Target, an inositol monophosphatase family protein from Nocardiopsis (possibly one domain of it): PPRPAPPGRGVLTDNTPGPEGIARRVGDRFGYGGYLESGSISLKLCLVAEGSAHLFVKDVPVRDWDVAAPALVLEEVGGLVTRLDGSPFDYRGPYEHTGLVGAADPAACRAVSDWLGC

Starting binder, a nanobody: QVQLVESGGGLVQAGDSLTLSCAASGRTFSVPIMGWFRQHPGKEREFVASILWGNGRTYYADSVKGRFTISRDDVKNMVYLQMNSLKPEDTAVYYCAAARVWSIDRPDLPLDYWGQGTQVTVSS

Backbone model:
């Protein structure tokens, strides 16, 4: 089942000491006031899957091997991982993609990708 | 905006157990991390334990690992520190703390919101 962030209580995760770039813009727009720093893409997606964070968004290249397994875990618990434009990940072709959006609530994932205009 | 109130401190004998409680309130209760720090007489505050608000991952200082357990109650917005096998060296003021921005890689860094502290004294 989807796990939406409580209003005003959303938690973002990214790899900088505080929210910067796309994470800051998304956090400001959608009210994600909490933030967890972690250096690992797979751990950040797992933090979303386990409910410690609600959203992970990245606009830099990401690799299939960092995304595939934790994305499946997130989706098994009712979340969603997409490319920045909202399209699904495809692990059959290029193994590098330009960013991702991962969320505990598919509606939040789509809202973020729609807002980003990709 | 986040208010933290500790309770449960007191005087105990070495080897005893004690449970500290921290009540959290505030309209912007969006804090991914809460925890406990302690301050020994004449020293700087040091990290004791922390817990992620979501799924409850926990982190402990080496000096308390195996003896102390941090836990939470999401419904009551409470964080607890169960302290077992207490030693005189555990004597300190214990502070509940929280932050809106936190790093998993550096769990011992100071947090943003602090309670007033509760004294724990362990006599030999």
């Amino acid at each position: 089942p989807p796990r939406p962030a409580p209003p005003g209580r959303g938690v973002l995760t990214d790899n900088t000491p505080g929210p910067e770039g796309i994470a800051r813009r998304v956090g400001d727009r959608f009210g994600y006031g909490g933030y967890l720093e972690s250096g690992s893409i797979s751990l950040k997606l797992c933090l979303v899957a386990e409910g410690s964070a609600h959203l992970f968004v990245k606009d830099v290249p990401v690799r299939d091997w960092d995304v595939a397994a934790p994305a499946l875990v997130l989706e098994e618990v009712g979340g969603l991982v997409t490319r920045l434009d909202g399209s699904p990940f495809d692990y059959r072709g290029p193994y590098e993609h330009t960013g991702l959006v991962g969320a505990a609530d598919p509606a939040a994932c789509r809202a973020v990708s729609d807002w980003l205009g990709c | 905006q986040v208010q933290l109130v500790e309770s449960g401190g007191g005087l105990v004998q070495a080897g005893d157990s004690l449970t500290l409680s921290c009540a959290a309130s505030g309209r912007t209760f969006s804090v991914p991390i809460m925890g406990w720090f302690r301050q020994h007489p004449g020293k700087e505050r040091e990290f004791v334990a922390s817990i992620l608000w979501g799924n409850g991952r926990t982190y402990y200082a080496d000096s308390v690992k195996g003896r102390f357990t941090i836990s939470r109650d999401d419904v009551k917005n409470m964080v607890y520190l169960q302290m077992n096998s207490l030693k005189p060296e555990d004597t300190a003021v214990y502070y509940c703390a929280a932050a809106r921005v936190w790093s998993i890689d550096r769990p011992d860094l100071p947090l943003d919101y602090w309670g007033q502290g509760t004294q724990v004294t362990v006599s030999s």

The site centred on a target strand comprising Tyr35, Leu36 and Glu37. Binder Arg100, Trp102 and Ile104, in CDR3, formed backbone hydrogen bonds with it. CDR1 lay against target Arg9 to Val11, while CDR2 met target Leu36, Glu50 and Ser52. Numbering is sequential along each chain and follows no antibody scheme. All structures and binding outcomes here were predicted, and none came from measurement. Each trial edited the best design so far, called the parent sequence.

The first trial combined S30D and L52T, which were predicted to be beneficial for binding. In CDR1, Asp30 kept the serine's hydrogen bond to the backbone of target Gly10 but left Arg9 for Gly33. In CDR2, Thr52 exchanged the leucine's packing against target Leu36 and Ser52 for a hydrogen bond to Ser52. Neither edit could be credited separately, and both were carried forward.

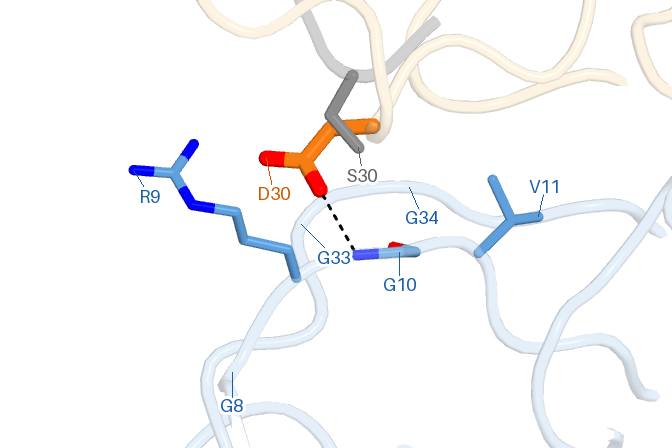
S30D beside target Arg9, Gly10 and Gly33, with the old side chain gray, the new one orange and target residues blue. Here and below, any dashes link polar atoms that lie close in one sampled model; the text counts only contacts that most of the models share.

Under F29D, predicted binding was essentially unaffected. In the parent sequence, Phe29 of CDR1 only grazed the target, whereas the aspartate formed a salt bridge with target Arg9 and rested against Pro6. Binder Trp53 also reached target His54, but binder Pro32 lost target Leu36, which may have offset the gains. The edit was not kept.

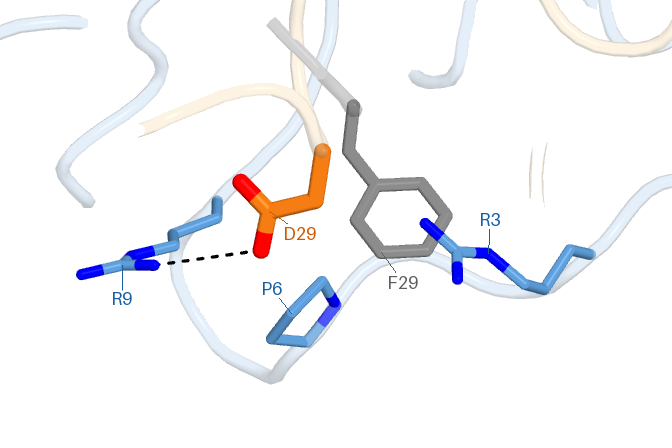
F29D with target Pro6 and Arg9.

Following N55G, the modelled complex showed improved binding. Asn55 in CDR2 had only brushed target Glu50, and the glycine made similarly faint contact with Glu50, Gly51 and Ser52. Elsewhere, binder Asp74 gained a salt bridge to target Arg3. Glycine's backbone freedom may have eased the loop's fit, and the edit joined the parent sequence.

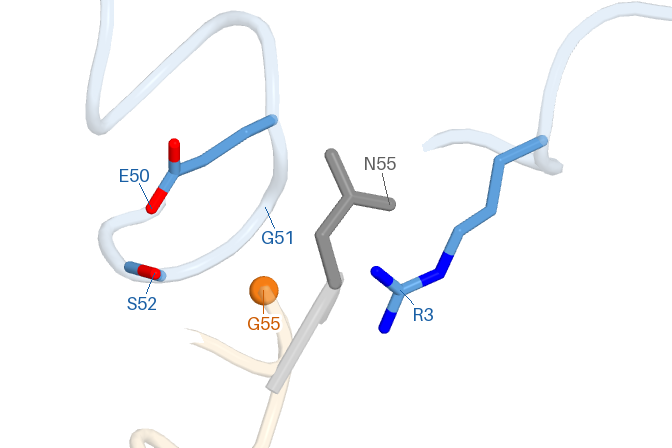
N55G with target Arg3, Glu50, Gly51 and Ser52.

Computed binding strength for the S103N variant seemed level with that of the parent sequence. Serine and asparagine at this CDR3 position both lay against target Glu37 and hydrogen-bonded to it, suggesting that either small polar side chain would serve. Serine stayed.

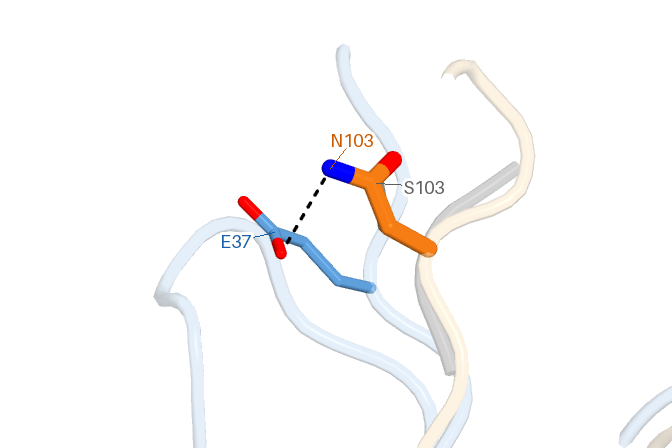
S103N beside target Glu37.

As for G54L, R100E, I104T and D105T together, the binder ended up binding far worse in prediction and could not be placed reliably. Binder Gly54 and Asp105 had been marginal contacts, whereas Arg100 had bonded through its backbone to target Tyr35 and Ile104 had nestled against target Leu36, Ser38 and Leu47. A smaller, polar threonine plausibly suited those leucines poorly, but the four discarded edits could not be separated.

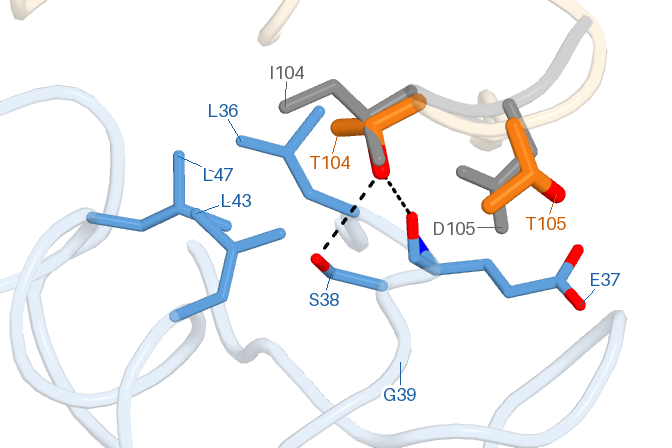
I104T and D105T with target Leu36 to Gly39 and Leu47.

For binding to the target, D30N was predicted to be strongly detrimental. Binder Asp30 had sat against target Gly10 and Gly33, while the asparagine only skimmed Pro6, Arg9 and Val11. Binder Phe29 and Asp74 lost target Arg9 and Arg3 respectively, although binder Trp53 gained target His54. Since aspartate and asparagine are nearly identical in shape, negative charge near the target's arginines probably mattered. Aspartate was retained.

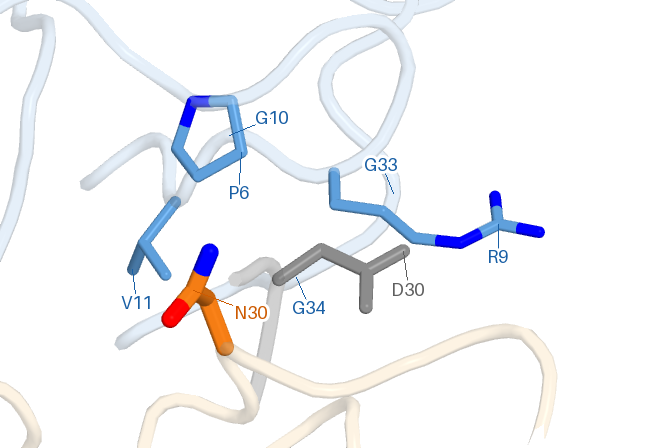
D30N with target Pro6, Arg9, Gly10 and Gly33.

Under R106P, predicted binding was far worse, and no dependable pose emerged. Arg106 in CDR3 had paired with target Glu37 in the starting design but held no steady contact in the parent sequence, so lost contacts did not explain the result. Proline restricts the backbone and may have distorted the loop. The edit was dropped.

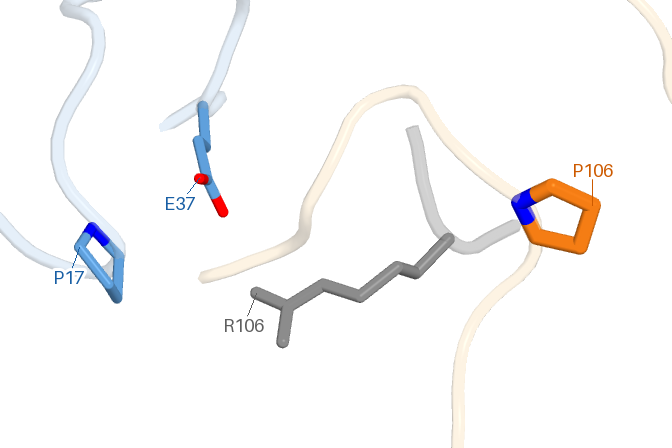
R106P with target Pro17 and Glu37.

Following D30S, T52L, G55N and W102F, the modelled complex showed impaired binding. Binder Ser30 returned to target Arg9, binder Leu52 returned to target Leu36, and binder Asn55 found no steady partner. The salt bridge to target Arg3 disappeared. In CDR3, Phe102 preserved the tryptophan's backbone bonds and its packing against target Leu36. The three reversions may therefore have caused the decline, although a cost from the smaller ring was not excluded. None was kept.

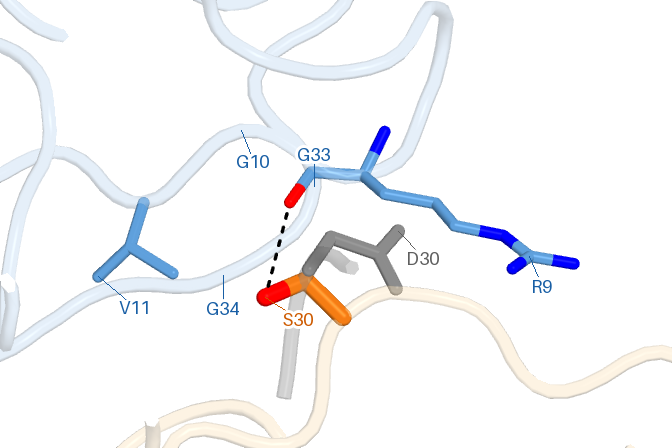
D30S with target Arg9, Gly10 and Gly33.

Predicted binding strength for the R57S variant was far lower than for the parent sequence. Arg57 in CDR2 had lain across Leu47 and Glu50 of a target helix, forming a salt bridge with the glutamate. Serine still hydrogen-bonded to target Glu50, but apparently could not replace the arginine's charge and reach. Contacts with target Gly33 and Arg3 were also lost, and arginine stayed.

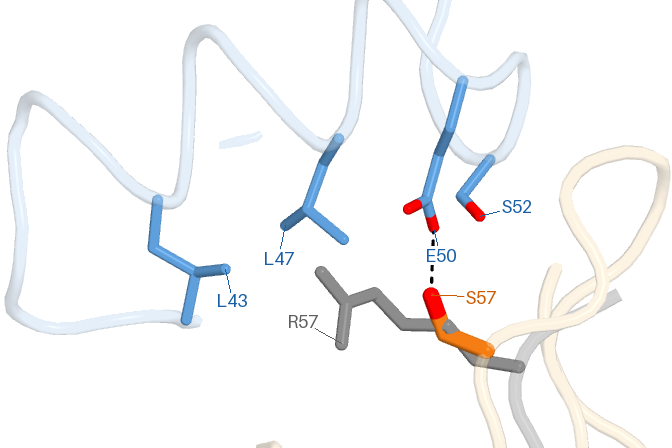
R57S with target Leu47 and Glu50.

As for V31I, T52K, R57Q and R106L, the binder was expected to bind far worse, and its position was uncertain. Binder Val31 and Arg106 had offered little direct contact. The CDR2 edits, however, removed both the hydroxyl that bonded to target Ser52 and the charge that paired with target Glu50. Harm from the latter would agree with R57S, but no edit was isolated, and all were set aside.

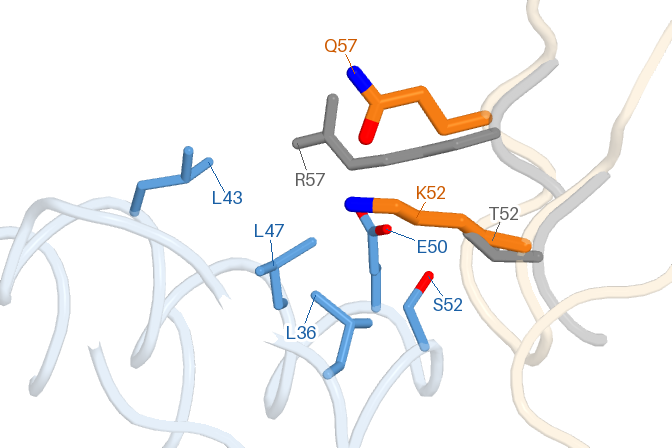
R57Q and T52K laid onto the earlier design's pose, with target Leu36, Glu50 and Ser52.

The combination of F29D, V31T, T52L and D105E was predicted to be beneficial for binding. In CDR3, Asp105 had scarcely reached target Gly39, whereas the longer glutamate hydrogen-bonded to its backbone and leaned on Ser38, despite approaching the like charge of target Glu37. Binder Leu52 gave up a hydrogen bond and regained nonpolar contact with target Leu36. In CDR1, Asp29 and Thr31 made little contact: the phenylalanine's packing against target Arg9 was lost, but so was a potentially repulsive approach of binder Arg27 to that arginine. Any of these changes might have contributed, and all four edits entered the parent sequence.

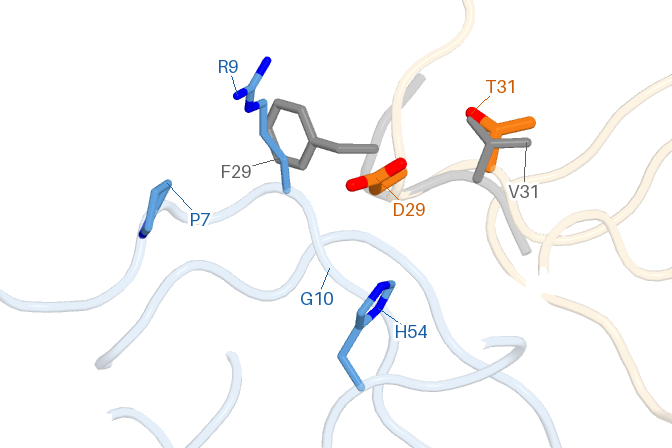
F29D and V31T with target Arg9, Gly10 and His54.

Under V101I, modelled binding was about the same. Both branched side chains in CDR3 rested on target Tyr35, and the extra carbon brought no evident advantage. Valine remained.

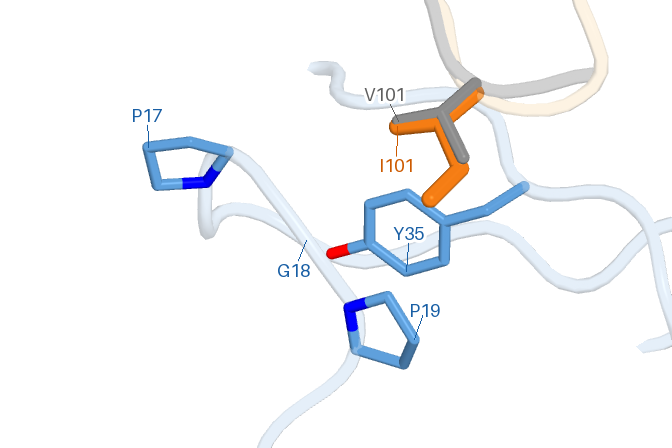
V101I with target Pro17 and Tyr35.

Following P32F, the complex showed severely impaired binding in prediction, with no trustworthy arrangement of the partners. Pro32 in CDR1 had fitted against target Val11 and Leu36. Phenylalanine is also nonpolar, so its bulk or the loss of proline's rigid backbone was the likelier problem. Proline was retained.

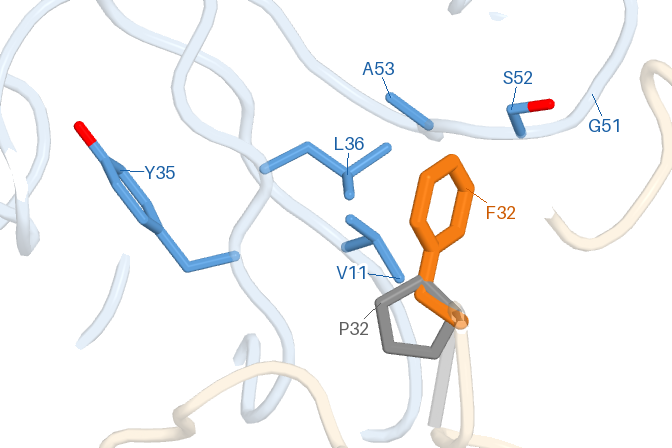
P32F laid onto the earlier design's pose, with target Val11 and Leu36.

Computed binding strength for the variant carrying D29E, V101R, S103K and E105S seemed far lower than for the parent sequence, and its pose was unresolved. Binder Asp29 had been peripheral, but the three CDR3 residues had engaged target Tyr35 and Glu37 to Gly39. Two long cationic side chains may have crowded the strand pairing, while serine may have been too short to reach target Gly39. The set was rejected.

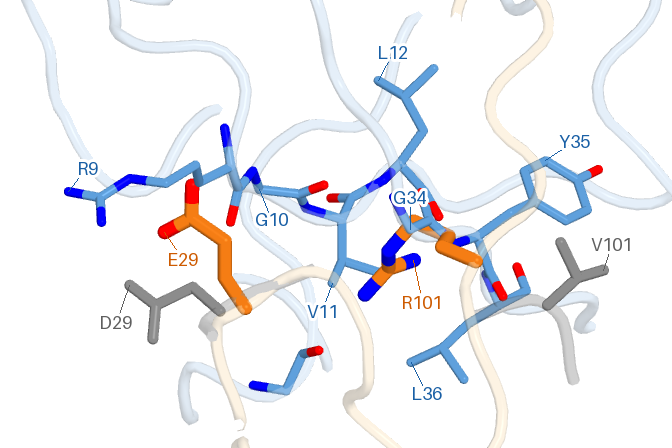
V101R and D29E laid onto the earlier design's pose, with target Arg9, Val11 and Tyr35.

As for R100Q with I104K, the binder ended up with far worse predicted binding and no settled placement. Both original residues had bonded to the target strand through their backbones, and binder Ile104 had also touched target Leu47. A charge beside that leucine was a plausible cause, though R100Q could have contributed. Neither edit was kept.

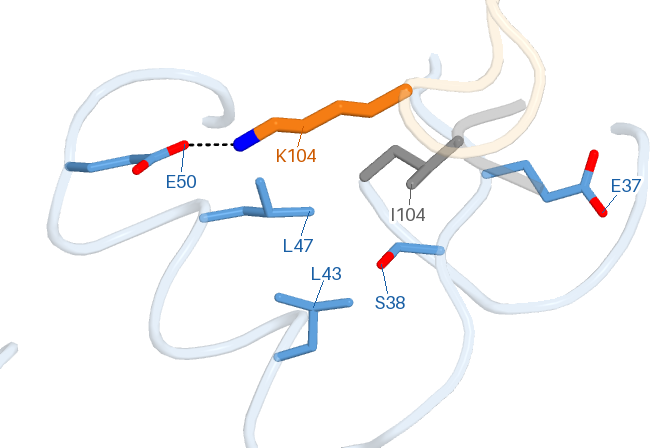
I104K with target Glu37, Leu43 and Leu47.

For binding to the target, D30T with V101I was predicted to be detrimental. Binder Thr30 still met target Gly33 and binder Ile101 still met target Tyr35, so the contacts offered no explanation. Because V101I alone had been neutral, suspicion fell on the loss of the aspartate's charge, as with D30N. The parent sequence stood.

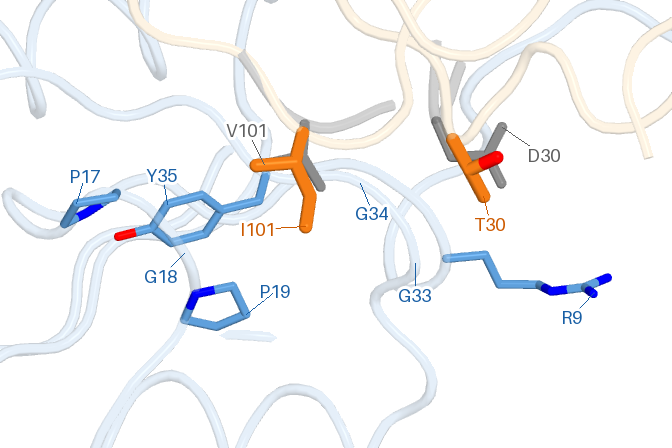
D30T and V101I with target Arg9, Gly33 and Tyr35.

Under I33V, expected binding was practically unchanged. Neither side chain at this CDR1 position made lasting contact with the target, and the conservative edit was not adopted.

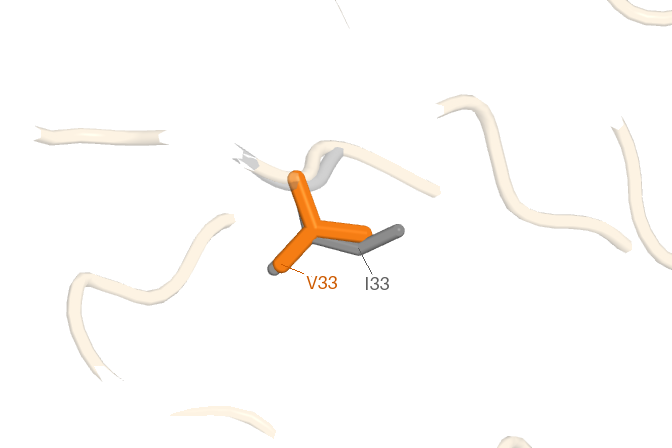
I33V, with no target residue close enough to be drawn.

Following G55N and E105M, the modelled complex showed greatly impaired binding and lacked a reliable pose. In this parent sequence, the backbone of binder Gly55 hydrogen-bonded to target Ser52, and binder Glu105 bonded to the backbone of target Gly39. Asparagine may have disturbed the first bond, and methionine lacks the carboxylate for the second. Their shares were unknown, and both were discarded.

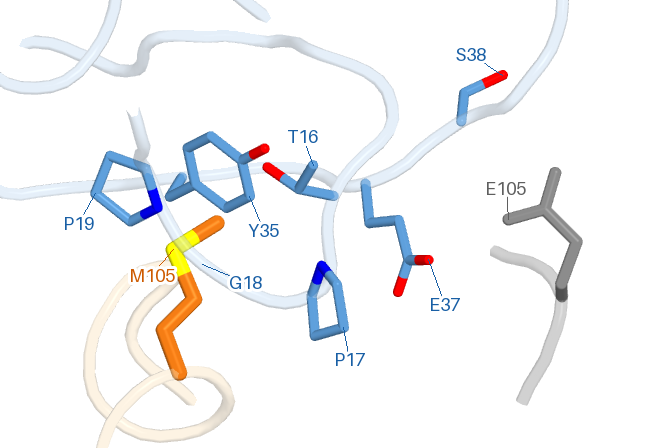
E105M laid onto the earlier design's pose, with target Pro17, Glu37 and Ser38.

The best design arose in the eleventh trial. It differed from the start by F29D, S30D, V31T, N55G and D105E, and was predicted to bind far better, through a confidently modelled interface.

Final binder: QVQLVESGGGLVQAGDSLTLSCAASGRTDDTPIMGWFRQHPGKEREFVASILWGGGRTYYADSVKGRFTISRDDVKNMVYLQMNSLKPEDTAVYYCAAARVWSIERPDLPLDYWGQGTQVTVSS

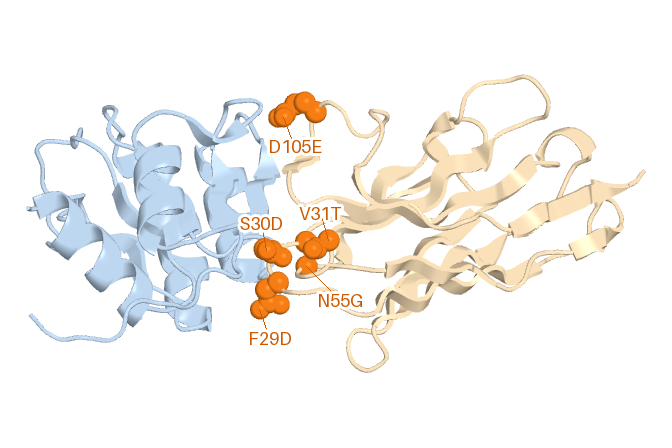
The whole final complex, with the target pale blue, the binder pale orange and the side chains that differ from the start as orange spheres.

The predictions favored a binder whose CDR3 backbone, at positions 100, 102 and 104, paired with target Tyr35 and Glu37. Nonpolar side chains at binder positions 101, 102 and 104 covered target Tyr35, Leu36 and Leu47, while a small hydrogen-bonding residue at 103 met target Glu37. On the flanks, the clearest preferences in the binder were for aspartate at 30, compact proline at 32, glycine at 55, and arginine at 57 opposite target Glu50. Binder Leu52 and Glu105 made suitable contacts, though they were tested only in combinations, and threonine at 52 also appeared in an improved design.

The predictions disfavored neutral replacements for binder Asp30, a bulky ring at 32, a short uncharged residue at 57 and proline at 106. On the weaker evidence of combined edits, they also argued against polar or charged side chains at 104 and long cationic ones at 101 and 103.